# A nanobody against an acidic, loop-rich surface

This site on a carrier domain-containing protein from Cystobacterineae poses a mixed chemical problem. Exposed leucines and isoleucines lie among glutamates and aspartates, many of them in loops, so a binder has to cover greasy side chains beside charges that are costly to take out of water. Every structure and binding effect described here was computed, not measured.

Target sequence: MNQPQLLAGLTRYVAEEILEGDAEDLLPTTPLLELGILNSLETARLMAFVEKQYGIRVPDDAMRVENLSSLKAIADMVYACAQARQA

Starting nanobody: EVQLVESGGGLVEAGGSLRLSCVASGLTLRPPHMAWFRQVPGQEREFVSHISTSSGSTYYADSVKGRFTISRDNAKNAMYLQMNELKPDDTAVYYCAASLNANIDFRIPEDYNFWGQGTQVTVSS

A model of the two together, with the target as the first chain:
């Protein structure tokens, strides 16, 4: 699993599970918190998906606004969590 | 910029009809889930009607069932409320609300992220 694959999987999850649609206009920088796409409930569901799909547990102290603001921010944060576990 | 603009409010005699419109702009990802709420000064916002963007399913508060009909035009991101057999108790400010999140409780105002400024409906006896 690499960062582009992680970003693609997160994008598909948000499009299908939260937006009930395709990802056509869903960009890595789309402001998920400002648009109300991601809230505390949806964040918890997303992190459960990440753990189930990729085996990566995101620690609570990483769940900050700057890390959750967009698909790119989330993908970078999750990837960093995966890399730290390997070290 | 996300905007919801209501129109169609006004003064009408009891038994009359009005048609409200709400146009959402700045939500290009997909047509939002939309709802109407109403509020009388000093009271909480009351759910009136909801329409699902994906299924087109409609829901109504018991107080308006059979009299109000919600519809939408997804190409315009627009929602309409046809209000027939209006009663003085329908007097309120009517608010349009929208959400991109499909997992909301459609009857709870706090679950909607975007709101219009409201349009006054006044039903005289």
């Amino acid at each position: 699993m690499n960062q582009p694959q992680l970003l693609a999987g997160l994008t598909r999850y948000v499009a299908e599970e939260i937006l009930e649609g395709d990802a056509e206009d869903l960009l890595p920088t789309t402001p998920l918190l400002e648009l109300g796409i991601l809230n505390s409930l949806e964040t918890a569901r997303l992190m459960a998906f990440v753990e189930k799909q990729y085996g990566i547990r995101v620690p609570d102290d990483a769940m900050r606004v700057e890390n959750l603001s967009s698909l790119k921010a989330i993908a970078d944060m999750v990837y960093a969590c995966a890399q730290a576990r390997q070290a | 910029e996300v905007q919801l603009v209501e129109s169609g409010g006004g003064l009408v005699e009891a038994g009359g009809s009005l048609r409200l419109s709400c146009v959402a702009s700045g939500l290009t990802l997909r047509p939002p889930h939309m709802a109407w709420f109403r509020q009388v000064p000093g009271q909480e916002r009351e759910f009136v009607s909801h329409i699902s963007t994906s299924s087109g399913s409609t829901y109504y508060a018991d107080s308006v069932k059979g009299r109000f009909t919600i519809s939408r035009d997804n190409a315009k991101n627009a929602m309409y409320l046809q209000m027939n057999e209006l009663k003085p108790d329908d007097t309120a400010v009517y608010y349009c609300a929208a959400s991109l999140n499909a997992n909301i409780d459609f009857r709870i105002p706090e679950d909607y992220n975007f709101w219009g400024q409201g349009t006054q409906v006044t039903v005289s006896s």

Numbering runs sequentially along each chain and follows no antibody scheme. Each mutant was made from the best design so far.

## CDR3 and the target's helices

The first mutant changed CDR3's Leu100 to Ile, where the leucine had rested against target Leu35 and Ile37. Computed binding fell sharply. The mutant could not be placed reliably on the target, so poor fit of the β-branched side chain was only a guess at the cause.

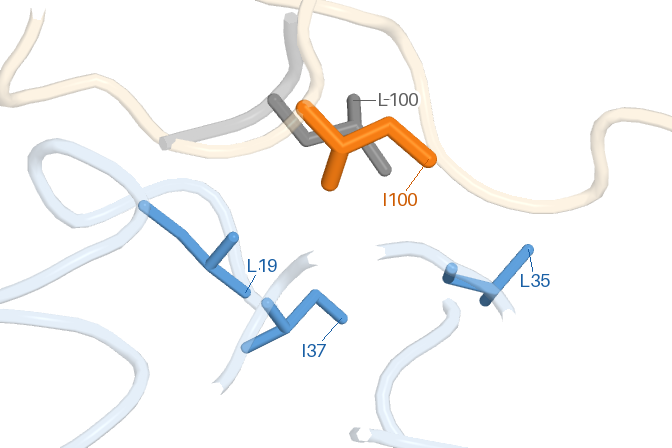
Binder Leu100 (gray) to Ile (orange), with target Leu19, Leu35 and Ile37 in blue. In every panel, a dashed line is a polar contact in that particular model; the discussion ignores those that don't recur across predictions.

Further along CDR3 came Asn103 to Arg. The asparagine had hydrogen-bonded to the target's Glu17 backbone and to Glu42, which it also lay against. The mutant ranked about level and was not kept. Arginine formed salt bridges with both glutamates and a hydrogen bond to target Tyr13, but its closeness to the positive target Arg45 may have cancelled those gains.

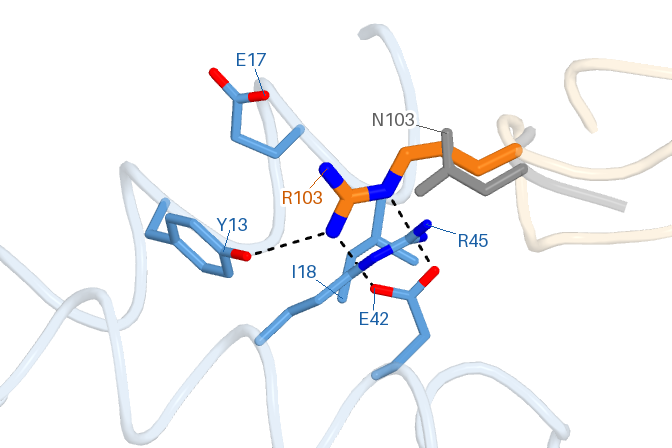
Asn103 to Arg, with target Tyr13, Glu17, Glu42 and Arg45.

Near the end of CDR3, Asn113 to Lys replaced a residue that only grazed target Leu35 and Gly36. Computed binding went up, and this became the best design so far. Lysine lay against target Glu34 and Gly36, where its reach and positive charge probably suited the acidic surface. Elsewhere, binder Arg30 gained a salt bridge and His33 a hydrogen bond to target Glu20, while binder Asn101 bonded to the target's Ile37 backbone.

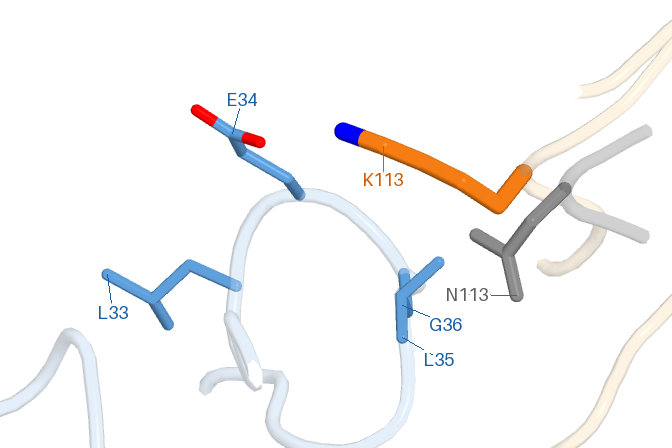
Asn113 to Lys, with target Glu34, Leu35 and Gly36.

## CDR1 and the acidic loop

In CDR1, Arg30 to Ile replaced a side chain that lay across target Leu19 and Glu20, hydrogen-bonding to the former's backbone and pairing with the latter's charge. This mutant was expected to be a much weaker binder. No dependable binding geometry emerged, plausibly because a short hydrocarbon offered the acidic loop neither charge nor a hydrogen-bond donor.

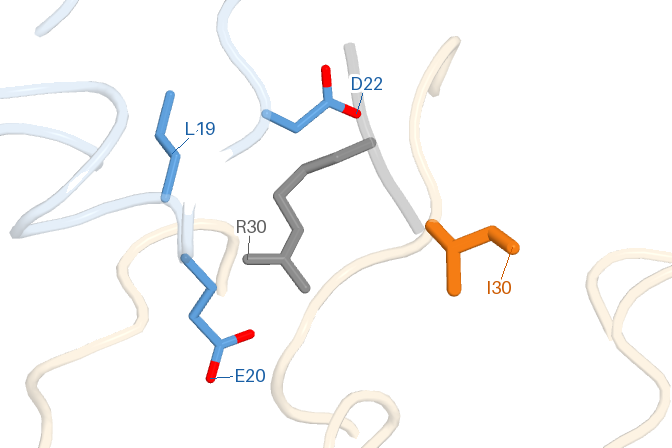
Arg30 to Ile, laid onto the earlier design's pose, with target Leu19, Glu20 and Asp22.

Next door, Leu29 to His altered the binder's contact with target Asp25 and Leu26. It ranked far lower. Histidine kept both neighbours and added hydrogen bonds to the target backbone at Glu24 and Leu26. However, binder Arg30 traded target Leu19 for Asp22, and at target Glu20 the binder lost its His33 hydrogen bond while gaining a Pro32 contact. The polar ring seemed to reseat CDR1 less favorably.

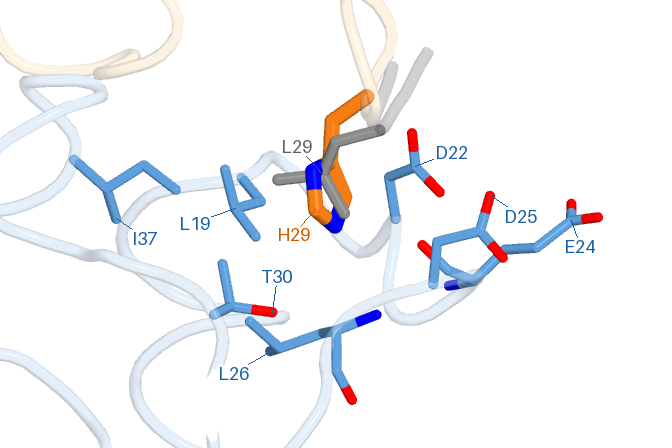
Leu29 to His, with target Glu24, Asp25 and Leu26.

## The centre of CDR3

Asn103 to Asp put a carboxylate in place of the binder amide that bonded to target Glu42 and the Glu17 backbone. Computed binding dropped steeply, and the complex could not be modelled with confidence. Aspartate has nearly the same shape, so the likely causes were the missing hydrogen-bond donor and repulsion from the glutamates.

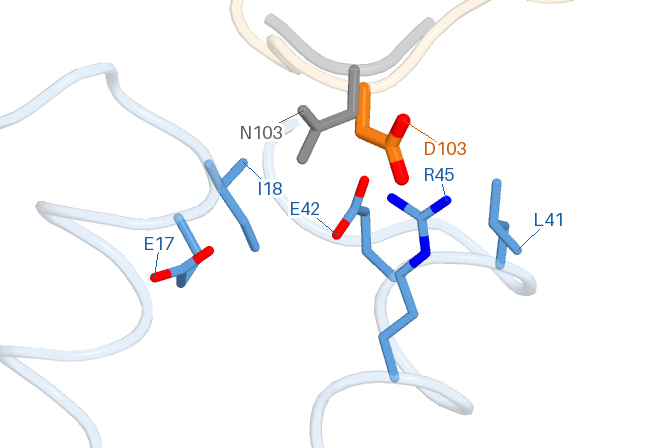
Asn103 to Asp, laid onto the earlier design's pose, with target Glu17, Glu42 and Arg45.

Leu100 to Ile came up again, now in the binder carrying Lys113, with the leucine still against target Leu35 and Ile37. The mutant ranked lower. Isoleucine touched the same residues, so the contacts did not explain the loss, though branching nearer the backbone may have fitted less snugly.

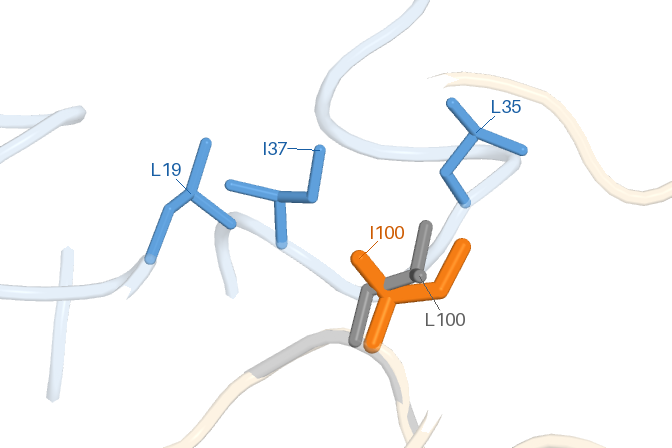
Leu100 to Ile, with target Leu19, Leu35 and Ile37.

Asn103 to Ser shortened the binder side chain linking the target's Glu17 backbone to Glu42. A far weaker binder was predicted. Serine still hydrogen-bonded to Glu42 but no longer nestled against it or reached Glu17, suggesting that a small hydroxyl could not span the gap.

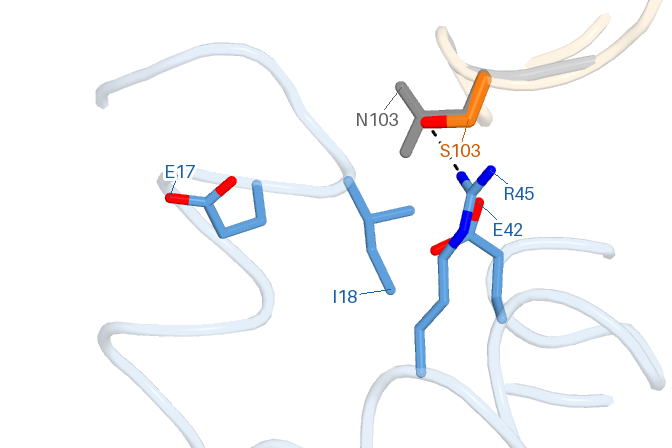
Asn103 to Ser, with target Glu17, Ile18, Glu42 and Arg45.

## CDR1 and CDR2 around target Glu20

Arg30 to Lys kept a positive charge where the binder met target Leu19 and formed a salt bridge with Glu20. Computed binding was essentially unchanged, and arginine stayed. Lysine held on to Leu19 and its backbone but made no salt bridge, and binder Lys113 slipped off target Glu34. Set beside the isoleucine result, this suggested that a long, positive donor mattered more than that particular ion pair.

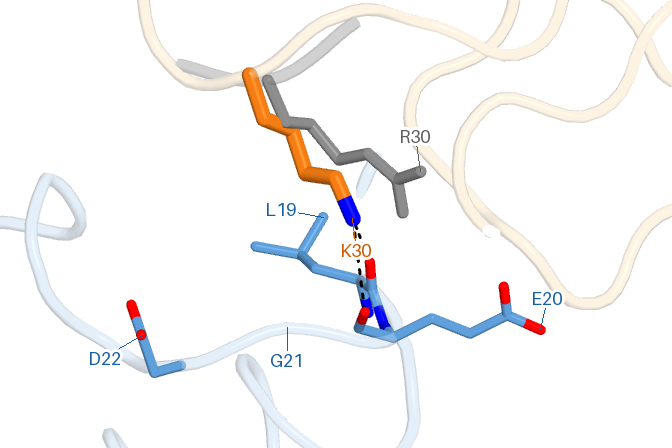
Arg30 to Lys, with target Leu19, Glu20 and Asp22.

In CDR2, Ser52 to Arg lengthened a residue that had no consistent contact with the target. The mutant ranked higher and became the best design so far. Arginine reached target Glu20 to form a salt bridge, the likely source of the gain. Binder Arg30 gave up its own bridge to Glu20 and its hold on Leu19, while binder Pro32 settled against both and Thr28 met target Asp25.

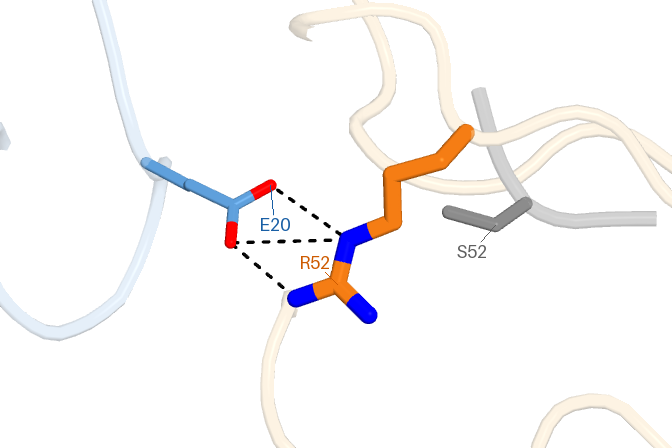
Ser52 to Arg, with target Glu20.

## CDR3 along the hydrophobic patch and its rim

With Arg52 and Lys113 in place, Leu100 to Gly removed the binder side chain covering target Leu35 and Ile37. Computed binding went down. Glycine only skimmed the patch, and although binder Asn101 gained a hydrogen bond to the Ile37 backbone, binder Thr28 and Pro32 lost target Asp25 and Glu20, respectively. Leaving the hydrophobic surface uncovered was probably the main cost.

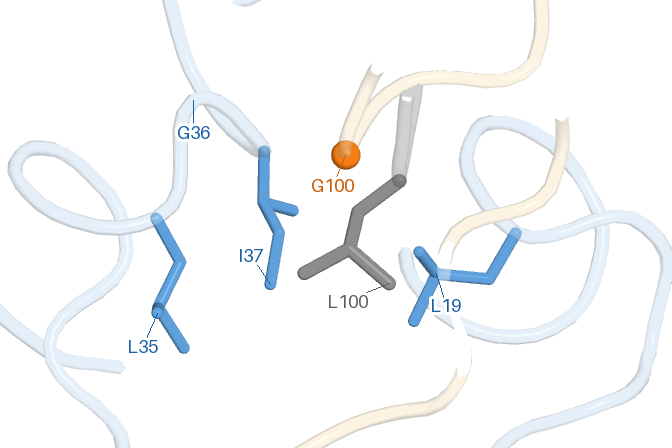
Leu100 to Gly, with target Leu19, Leu35, Gly36 and Ile37.

Ala102 to Gly trimmed a binder residue that touched target Glu20 and shared a backbone-to-backbone hydrogen bond with Ile18. This was expected to be a stronger binder, and the change was carried forward. The backbone bond survived, the Glu20 contact went, and binder Leu100 now also reached target Leu19. Losing the methyl may have let the loop settle closer.

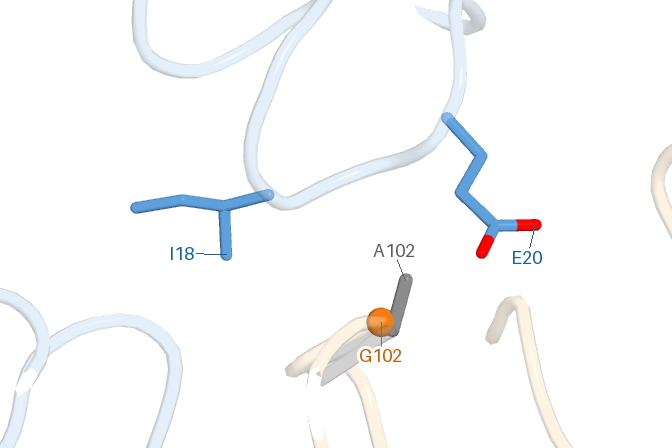
Ala102 to Gly, with target Ile18 and Glu20.

Phe114 to Ala cut away the binder ring that leaned on target Leu35. It ranked below the best design so far. Alanine made no lasting contact with the target, so the ring had presumably helped shield Leu35 from water.

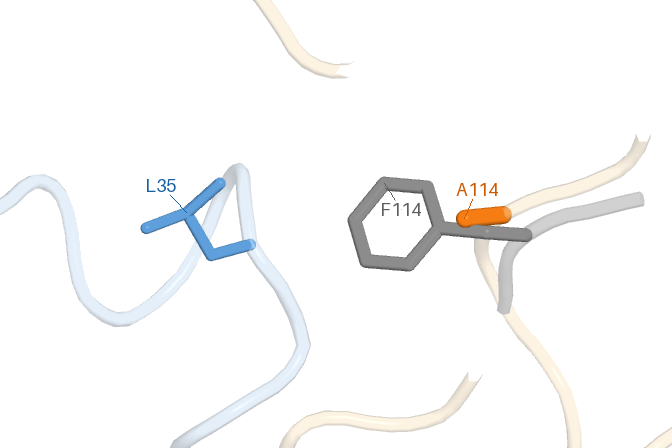
Phe114 to Ala, with target Leu35.

Asn103 to Ser was repeated beside the binder's new Gly102, with the asparagine still bonded to target Glu42 and the Glu17 backbone. Computed binding again fell a long way. Serine hydrogen-bonded to target Glu42 and Arg45 but missed Glu17, and binder Asn101 came away from target Ile18. The bond to Arg45 apparently could not make up for those losses.

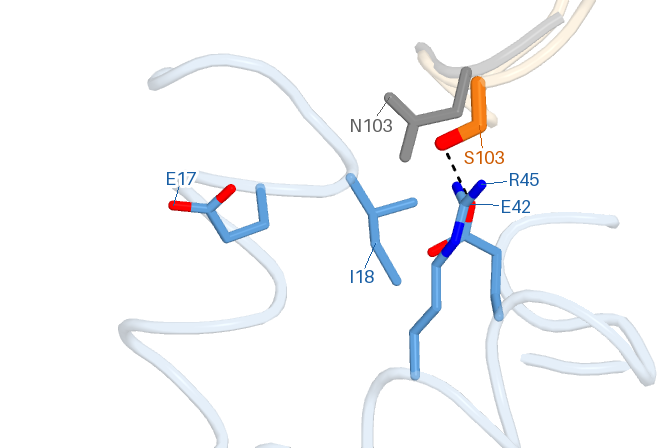
Asn103 to Ser, with target Glu17, Ile18, Glu42 and Arg45.

## Polar contacts in CDR2 and CDR3

In CDR2, Ser54 to His put a ring in place of a hydroxyl that hydrogen-bonded to target Glu20. The prediction was for a weaker binder. Histidine lay against target Asp22 instead, while binder Arg30 lost a bond to the Glu20 backbone and Pro32 lost target Leu19. The ring was probably too bulky to take over serine's role.

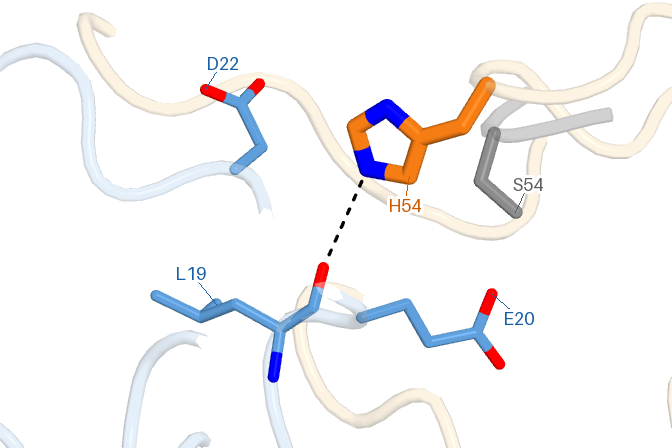
Ser54 to His, with target Leu19, Glu20 and Asp22.

Lys113 to Ser shortened a CDR3 side chain that by now rested on target Leu35. The mutant ranked lower. Serine merely brushed Leu35 and Gly36, as the original asparagine had, supporting the idea that this position benefited from length, positive charge or both.

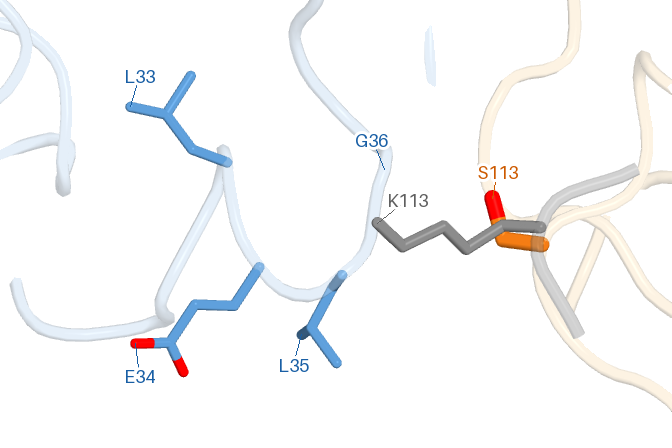
Lys113 to Ser, with target Glu34, Leu35 and Gly36.

Asn103 to Glu put a longer, acidic side chain where the binder bonded to the target's Glu17 backbone and Glu42. Computed binding went down markedly. Glutamate found a salt bridge with target Arg45, and binder Lys113 bonded to the target's Glu34 backbone, but the asparagine's contacts were gone. Binder Leu100 also lost target Leu19, and Asn101 lost target Ile18 and Glu42. As with aspartate, a carboxylate seemed ill suited between glutamates.

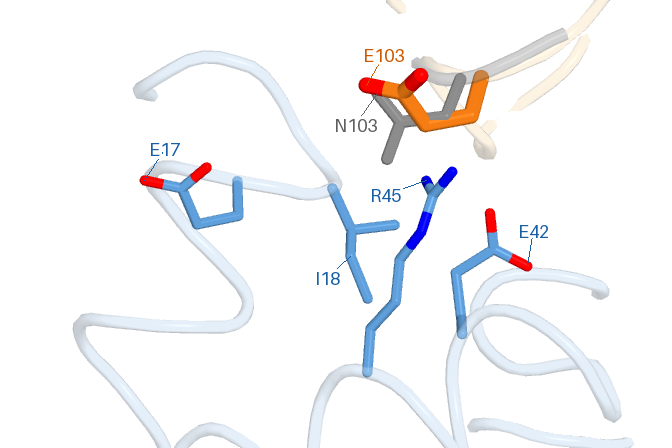
Asn103 to Glu, with target Glu17, Glu42 and Arg45.

## The whole interface

The best design overall carried Asn113 to Lys, Ser52 to Arg and Ala102 to Gly. It ranked far higher than the starting nanobody, and its interface was predicted with confidence.

Final nanobody: EVQLVESGGGLVEAGGSLRLSCVASGLTLRPPHMAWFRQVPGQEREFVSHIRTSSGSTYYADSVKGRFTISRDNAKNAMYLQMNELKPDDTAVYYCAASLNGNIDFRIPEDYKFWGQGTQVTVSS

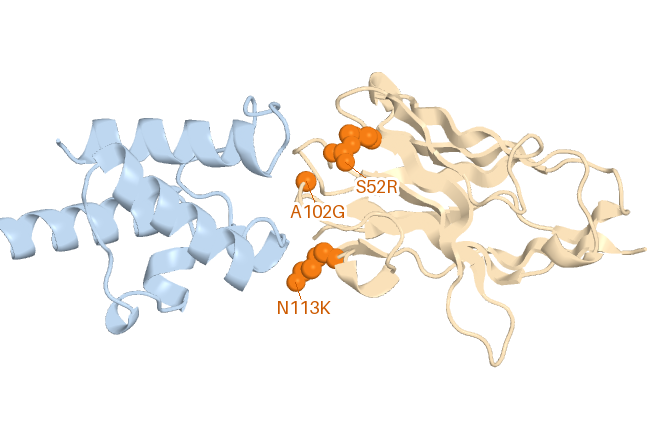
The final complex, with the target pale blue, the binder pale orange and side chains that differ from the start as orange spheres.

At the hydrophobic patch, the predictions favored leucine at binder position 100, covering target Leu19, Leu35 and Ile37, with Phe114 and the long, positive Lys113 alongside Leu35. Nearby, binder Asn101 lay against target Ile18 and Glu42, and glycine was preferred at 102, bonded to the Ile18 backbone. Position 103 appeared to need a donor able to engage both target Glu17 and Glu42, as asparagine and arginine did.

Along the acidic loop, they favored binder Arg52 and the small Ser54 as partners for target Glu20, binder Leu29 against target Asp25 and Leu26, and a long, positive residue at 30, where arginine ended up paired with target Asp22.

The changes to avoid, on these predictions, were acids or serine at binder position 103, isoleucine at 30 or 100, histidine at 29 or 54, and trimming the side chains at 100, 113 or 114. A new hydrogen bond or salt bridge did not by itself raise computed binding, and had to be weighed against the contacts it displaced.